Student: What is the target, and where does the binder sit?

Tutor: It is a thioesterase domain-containing protein from Alphaproteobacteria. The site is a face of β-strands and neighbouring loops, where nonpolar side chains lie among charged ones.

Student: The target sequence is: MSDTAADDPEARALKEAMAAVNPVYQWLGIEILRAGTQSARFAMDVKPQHANTFGVCHGGIVFAFADLALGFTCNARGERAATANAAIDFLKPVPLGDRLIADVTLTALSGRNAYYGVVLGLASAPGVPVGLVRGRMRITGGPLFSSS

The starting minibinder is: VTVSADEFWRRLAEAVRDAEARNDDDDDDDDDDGPVPRAFAAAHDDVVRELLDSPEYRDGPYPH

Structure prediction before any mutation:
Amino acid sequence: MSDTAADDPEARALKEAMAAVNPVYQWLGIEILRAGTQSARFAMDVKPQHANTFGVCHGGIVFAFADLALGFTCNARGERAATANAAIDFLKPVPLGDRLIADVTLTALSGRNAYYGVVLGLASAPGVPVGLVRGRMRITGGPLFSSS
Amino acid sequence: VTVSADEFWRRLAEAVRDAEARNDDDDDDDDDDGPVPRAFAAAHDDVVRELLDSPEYRDGPYPH
């Protein structure tokens, strides 16, 4: 792996430290697949307890996964930030038994706001997004783990 | 035709950069109605609209 999105050990260590004190992250079984300085890739296995009434992954779970990906990626830059706004468009169902992938990238910094895009996909169908998320993270400063 | 992750990110970044160049004092107020947040949202909506017009997404809405 020789691309510029390769792992950054410090960014990975910060994400792992945040994961260790985040029960929702642990409950969802999220894995860090790649941890770059401005981007990251996360995965979770879609299990029956994640299902909605129609037998696919609940949209609220899909969004929670994306929001955790946003927050972990922004805060692992070494600056404390909180989600100021996020929006998701659900494009395709997320089946039980599949592996949901979040690809997160910092698209711009403007003042105290960091703008991220998240592409949600399935391991079974790479290159076909199941959801598109945008997030505006407000950089607030202060200690990274103040409310763990 | 599907939109790649790189294409989505590129379009978002360009929208923010273009809006930023036209406005030198936004985002300090954390206002979702500012020109940069609006450009960001519009680029996202444009990509979604383009994807939903492609054959891969013609099945329409699904439960979530």
């Amino acid at each position: 792996m020789s691309d510029t999105a390769a792992d950054d050990p410090e960014a990975r260590a910060l994400k792992e430290a945040m994961a260790a004190v985040n029960p929702v992250y642990q409950w969802l079984g999220i894995e860090i697949l790649r941890a770059g300085t401005q981007s990251a890739r996360f995965a979770m296995d879609v299990k029956p307890q994640h299902a909605n009434t129609f037998g696919v992954c609940h949209g609220g779970i899909v969004f929670a996964f994306a929001d955790l990906a946003l927050g972990f990626t922004c805060n692992a830059r070494g600056e404390r930030a909180a989600t100021a706004n996020a929006a998701i468009d659900f494009l395709k169902p997320v089946p039980l038994g599949d592996r949901l992938i979040a690809d997160v990238t910092l698209t711009a910094l403007s003042g105290r706001n960091a703008y991220y895009g998240v592409v949600l996909g399935l391991a079974s169908a790479p290159g076909v997004p199941v959801g598109l998320v945008r997030g505006r993270m407000r950089i607030t400063g202060g200690p990274l783990f103040s409310s763990s | 035709v599907t939109v790649s992750a790189d294409e989505f990110w590129r379009r978002l970044a360009e929208a923010v950069r273009d809006a930023e160049a036209r406005n030198d004092d936004d985002d300090d107020d954390d206002d979702d109605d500012g020109p940069v947040p609006r450009a960001f949202a519009a680029a996202h909506d444009d990509v979604v609209r383009e994807l939903l017009d492609s054959p891969e997404y013609r099945d329409g809405p699904y439960p979530h």

How should I read the results?

Tutor: Every structure and outcome here is a model's prediction, untested by experiment. Each variant is built on and compared with the reference, the best design so far. Swaps are always in the 64-residue binder. Higher numbers belong to the target, and I flag its lower-numbered residues.

Student: What does F40Q/H44D do in helix 2?

Tutor: Predicted binding is much weaker. In the reference, F40 rests on Y115, R134 and G135, while H44 hydrogen-bonds to D89, R134 and the L132 backbone. The variant has no reliable pose. Losing an aromatic ring and placing an acid near D89 could both hurt.

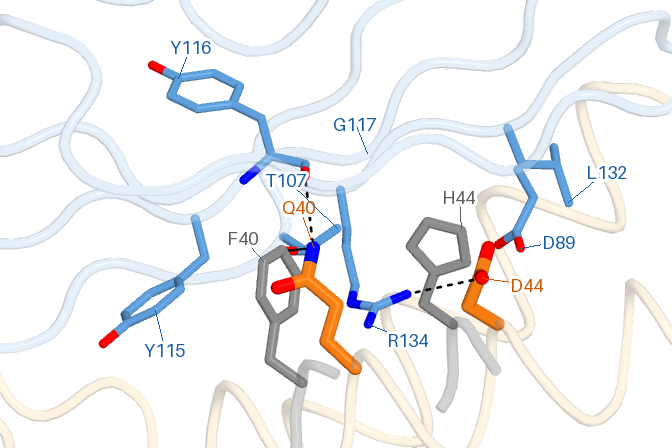
F40Q/H44D near D89, Y115 and R134, with old side chains gray, new ones orange and target residues blue. Here and below, any dashes link polar atoms that lie close in one sampled model; the text goes by what most predictions agree on, which may be fewer bonds.

Student: And D27H/V47E/Y57N?

Tutor: The calculation strongly disfavors it and cannot place the binder confidently. D27 only grazes S110, but V47 meets L132, and loop residue Y57 lies against L91, K92 and P129. Glutamate and asparagine probably suit these largely nonpolar partners poorly.

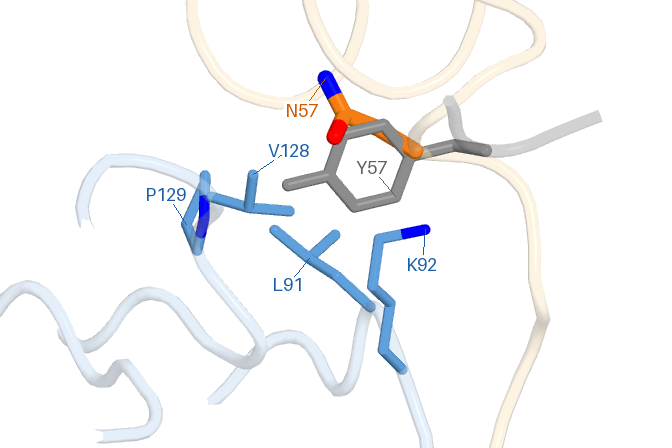
Y57N with target L91, K92 and P129.

Student: How about D28T/A41I?

Tutor: The modelled interaction gets weaker. T28 loses the aspartate's faint contacts, and I41 meets R134 as alanine does. Elsewhere, V48 and H44 lose contacts with L132, so the extra bulk may shift helix 2.

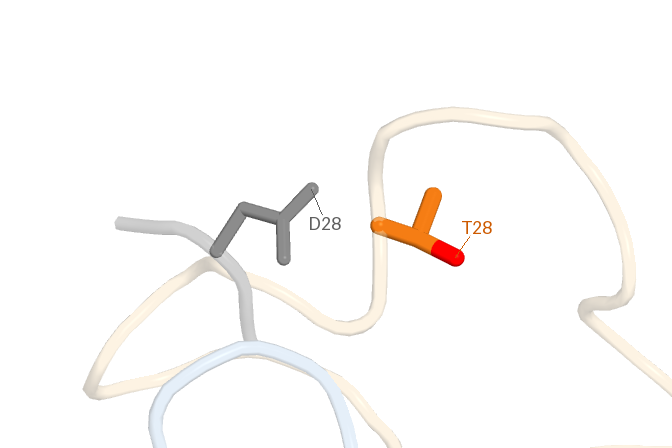
D28T, with the old binder laid onto the new pose.

Student: What about A5S/D27F?

Tutor: It is predicted to be tolerated, without gain. S5 loosens alanine's contact with V119, and F27 finds no lasting partner. The starting design remains the reference.

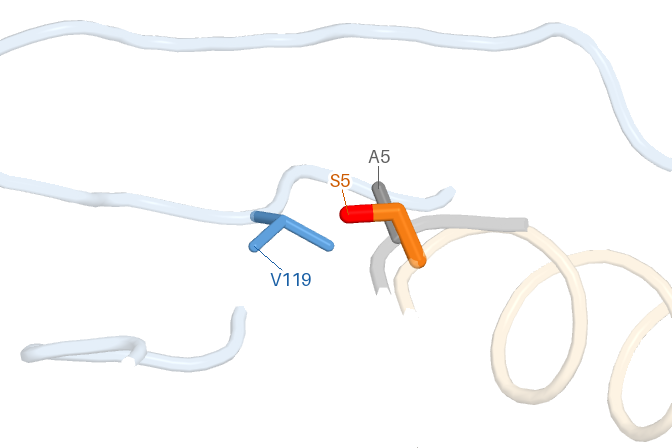
A5S beside target V119.

Student: What happens with A5R/W9M/D26P?

Tutor: Predicted binding is stronger, making this the reference. In helix 1, R5 keeps the V119 contact and adds a salt bridge to D103, which may outweigh repulsion from target R34 and R41. M9 covers less than tryptophan but retains T105, T107 and G117. P26 has no steady contact. No single swap can be credited.

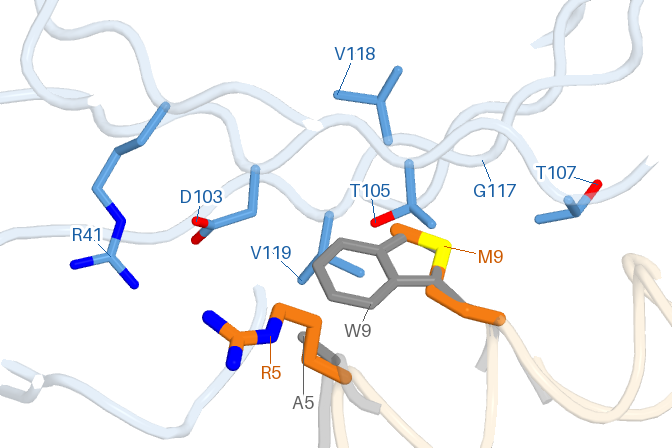
A5R/W9M with target D103, T105, T107 and V119.

Student: And V16T/L51K/Y62D?

Tutor: It is predicted to be very damaging, leaving no dependable pose. In the reference, V16 meets A108 and Y115, L51 meets L132, and Y62 lies along L91, K92 and P93. Making all three more polar plausibly undermines hydrophobic packing.

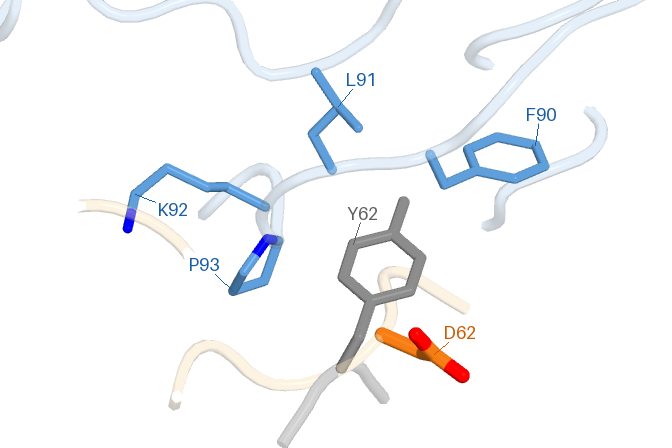
Y62D with target L91, K92 and P93.

Student: How does A13G/H64N fare?

Tutor: The calculation favors it, and both swaps carry forward. G13 has less contact with T107, and terminal N64 loses a backbone hydrogen bond to target N52. Neither explains the gain. A small repositioning might, since R17 now bonds to the T107 backbone, V1 reaches V128 and L51 reaches P129.

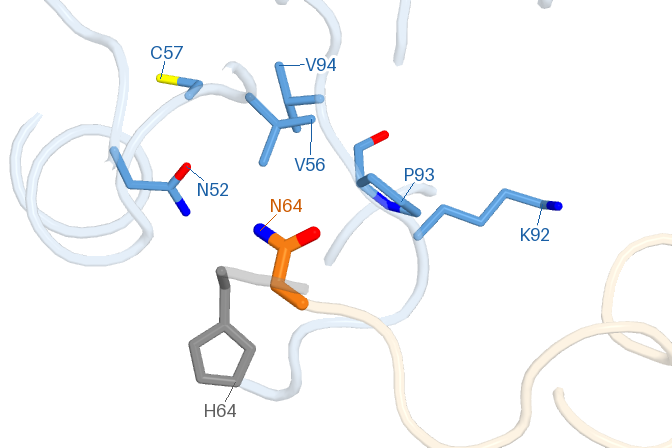
H64N with target N52, V56, C57 and P93.

Student: What does F40L/P63A do?

Tutor: The modelled interaction gets far weaker. L40 keeps Y115 but loses R134 and G135, while position 63 has no stable contact either way. Leucine apparently cannot cover the same surface as the flat ring.

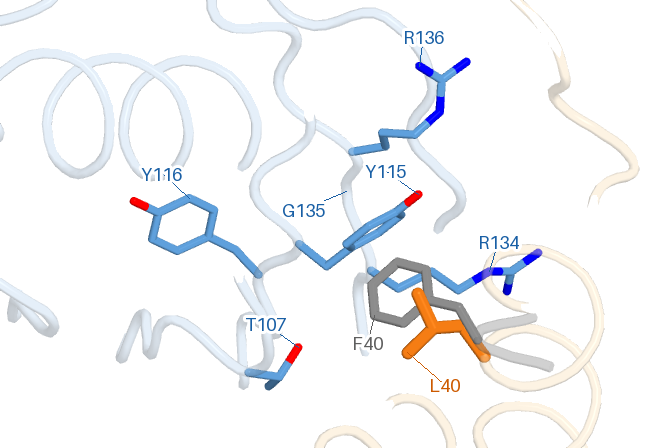
F40L with target Y115, R134 and G135.

Student: And R5L/V47I?

Tutor: Predicted binding is much weaker. L5 still touches D103 and V119 but cannot form the salt bridge, a likely cost. Position 47 only brushes L132 before and after, while V1 and E56 lose their packing against V128.

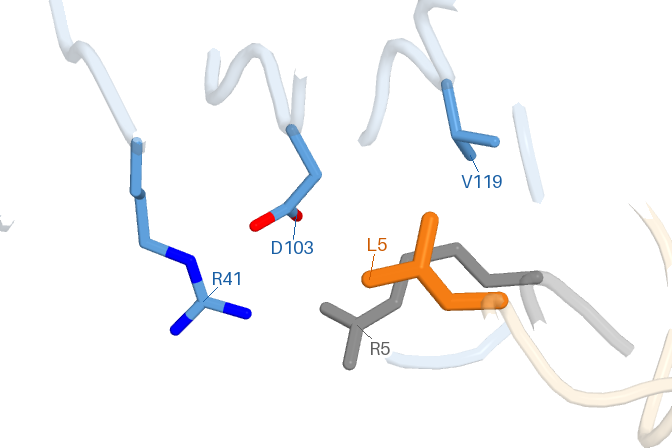
R5L with target R41, D103 and V119.

Student: What about E56W/N64V, in the tail?

Tutor: The calculation disfavors it. W56 keeps glutamate's V128 contact and backbone hydrogen bond to K92, and position 64 stays marginal. L51 loses P129, but other contacts appear, so the cause is unclear.

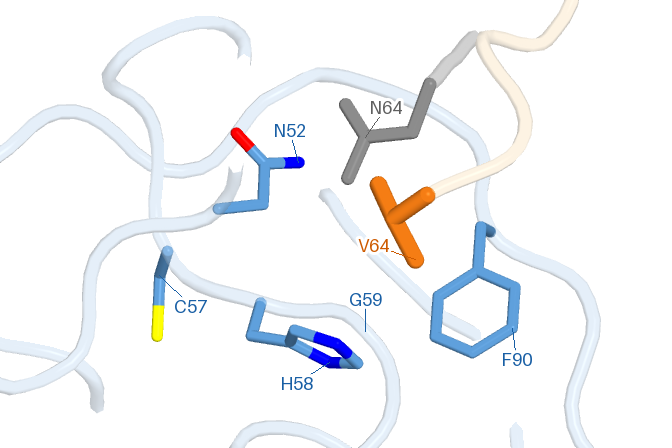
N64V near target N52, H58 and G59, with the old binder laid onto the new pose.

Student: And R5H/D32Y?

Tutor: It is predicted to be damaging. H5 still meets D103 and V119, and Y32 still hydrogen-bonds to N85. However, the salt bridges from R5 to D103 and from D32 to R136 disappear, suggesting that charge pairing matters here.

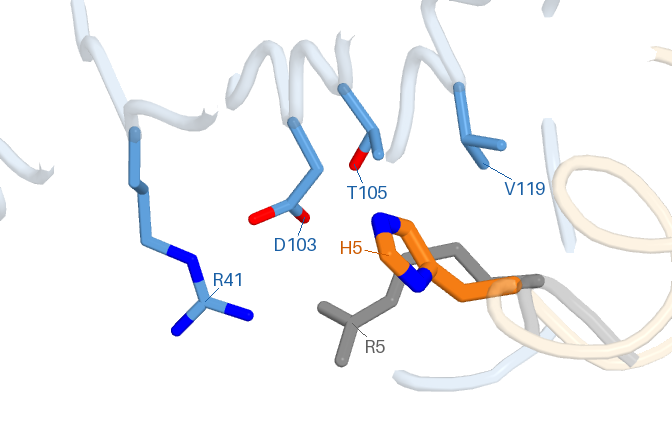
R5H with target D103 and V119.

Student: How does V1I/D29L/H44N compare?

Tutor: Predicted binding is about the same, so the reference stays. I1 loses V128, and L29 trades hydrogen bonds for contact with G111. N44 bonds to R134 where histidine bonds to D89, so a smaller polar side chain seems workable.

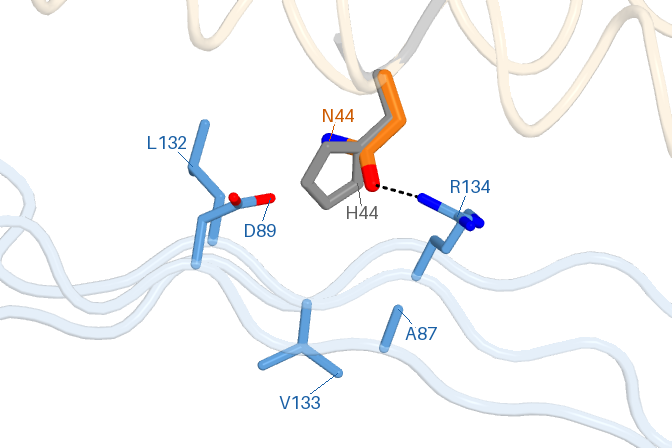
H44N with target D89 and R134.

Student: What about R5Y/N64T?

Tutor: The modelled interaction gets weaker. T64 gains contacts with target N52, G59 and F90, but Y5 lies against D103 and V119 without a salt bridge. As with leucine and histidine, packing alone seems not to replace arginine's charge.

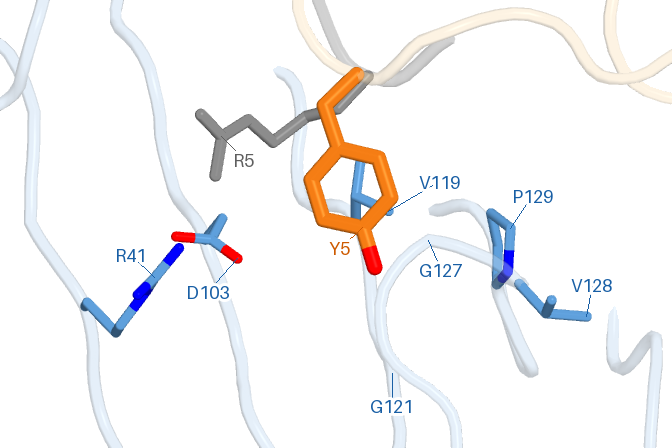
R5Y with target D103, V119 and V128.

Student: And D30S/F40M?

Tutor: It is strongly disfavored by the calculation. S30 loses the aspartate's salt bridges to R112 and R138. M40 keeps Y115 and R134 but, like leucine, misses G135. Either swap could contribute.

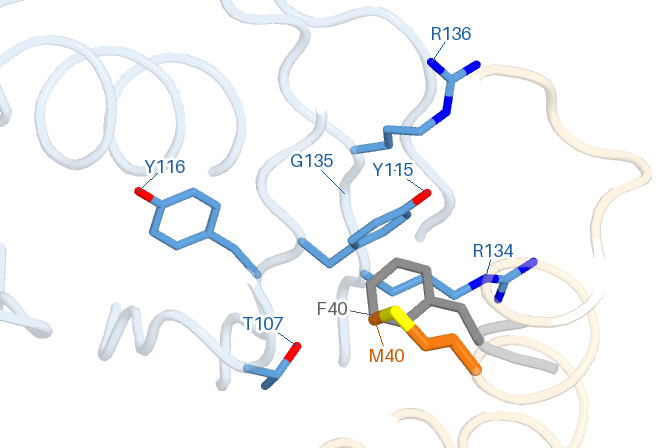
F40M with target Y115, R134 and G135.

Student: What does F8Y/D30H do?

Tutor: It is predicted to be advantageous and becomes the reference. Y8 keeps the ring against G117, V119 and L132 and adds a hydrogen bond to the V133 backbone, presumably through its hydroxyl. H30 exchanges salt bridges for packing against N113 and Y115, plus hydrogen bonds to Y115 and R136. Those bridges thus look replaceable, casting more suspicion on F40M in the previous variant.

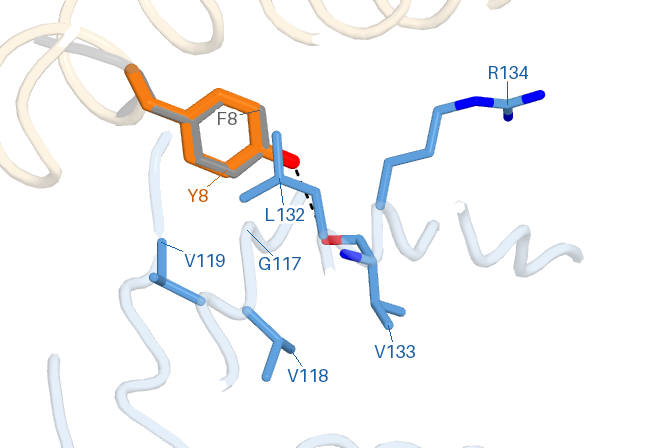
F8Y with target G117, V119, L132 and V133.

Student: How about A41L/L51Y?

Tutor: Predicted binding is weaker. L41 still meets R134, and Y51 reaches beyond L132 to L91 and P129, but H30 loses its contacts with N113 and Y115. As with isoleucine, bulk at position 41 may disturb the fit elsewhere.

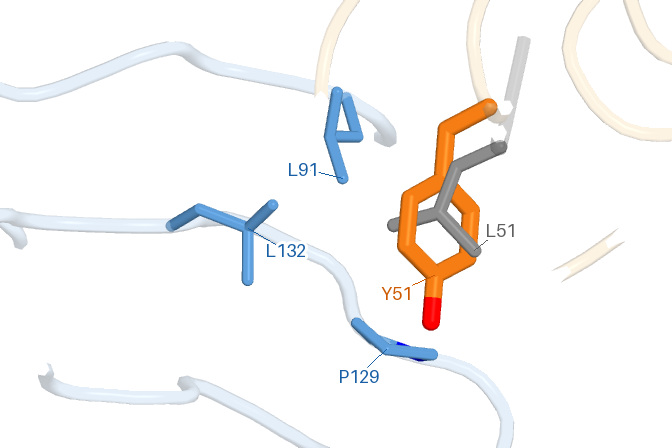
L51Y with target L91, P129 and L132.

Student: And D27S/D31S, between the helices?

Tutor: The modelled interaction is essentially unchanged, and the swaps are not kept. With either side chain, position 27 lacks a steady partner and position 31 only skims R136. D32 loses its salt bridge to R136 at little apparent cost.

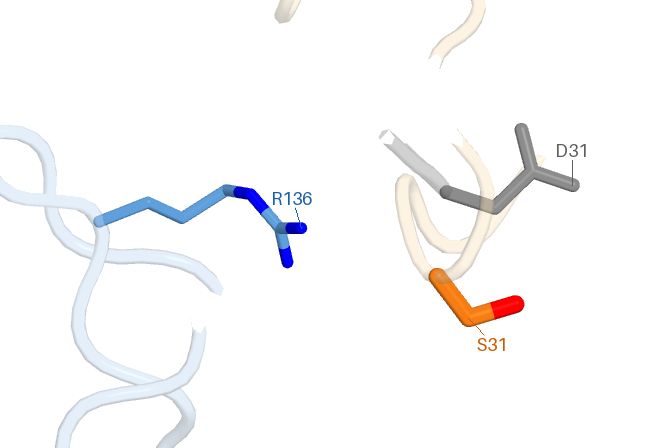
D31S beside target R136.

Student: Which design comes out best overall?

Tutor: The one carrying A5R/F8Y/W9M/A13G/D26P/D30H/H64N. Its predicted binding is far stronger than the starting design's, and its interface is modelled with confidence.

Its sequence is: VTVSRDEYMRRLGEAVRDAEARNDDPDDDHDDDGPVPRAFAAAHDDVVRELLDSPEYRDGPYPN

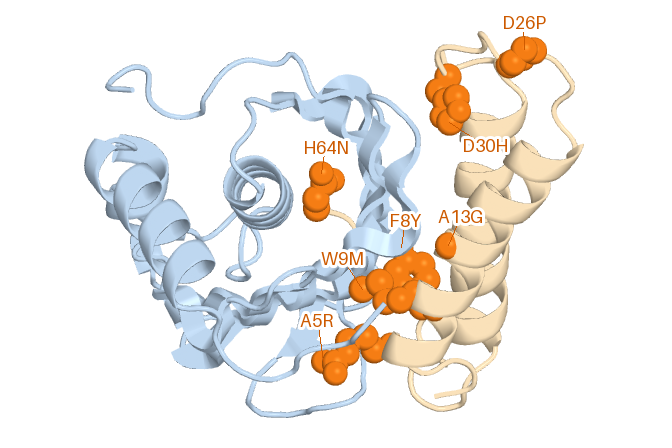
The final complex, with the target pale blue, the binder pale orange and side chains that differ from the start as orange spheres.

Student: So what does this target want from a binder?

Tutor: The swaps come in groups, so individual preferences are inferences. In helix 1, the predictions favor arginine at 5 beside D103, and tyrosine at 8, which combines packing with a bond to the target's backbone. M9, L12 and V16 supply nonpolar contact around T107 and Y115. In the connecting loop, H30 suits N113 and Y115, while positions 27 and 31 seem permissive.

In helix 2, they favor phenylalanine at 40, a small residue at 41 and a hydrogen-bonding histidine or asparagine at 44. Nonpolar V48 and L51 cover L132, and aromatic Y57 and Y62 cover the loop from L91 to P93. They disfavor removing the ring at 40 or the charge at 5, enlarging position 41, and putting charged side chains against the hydrophobic patches.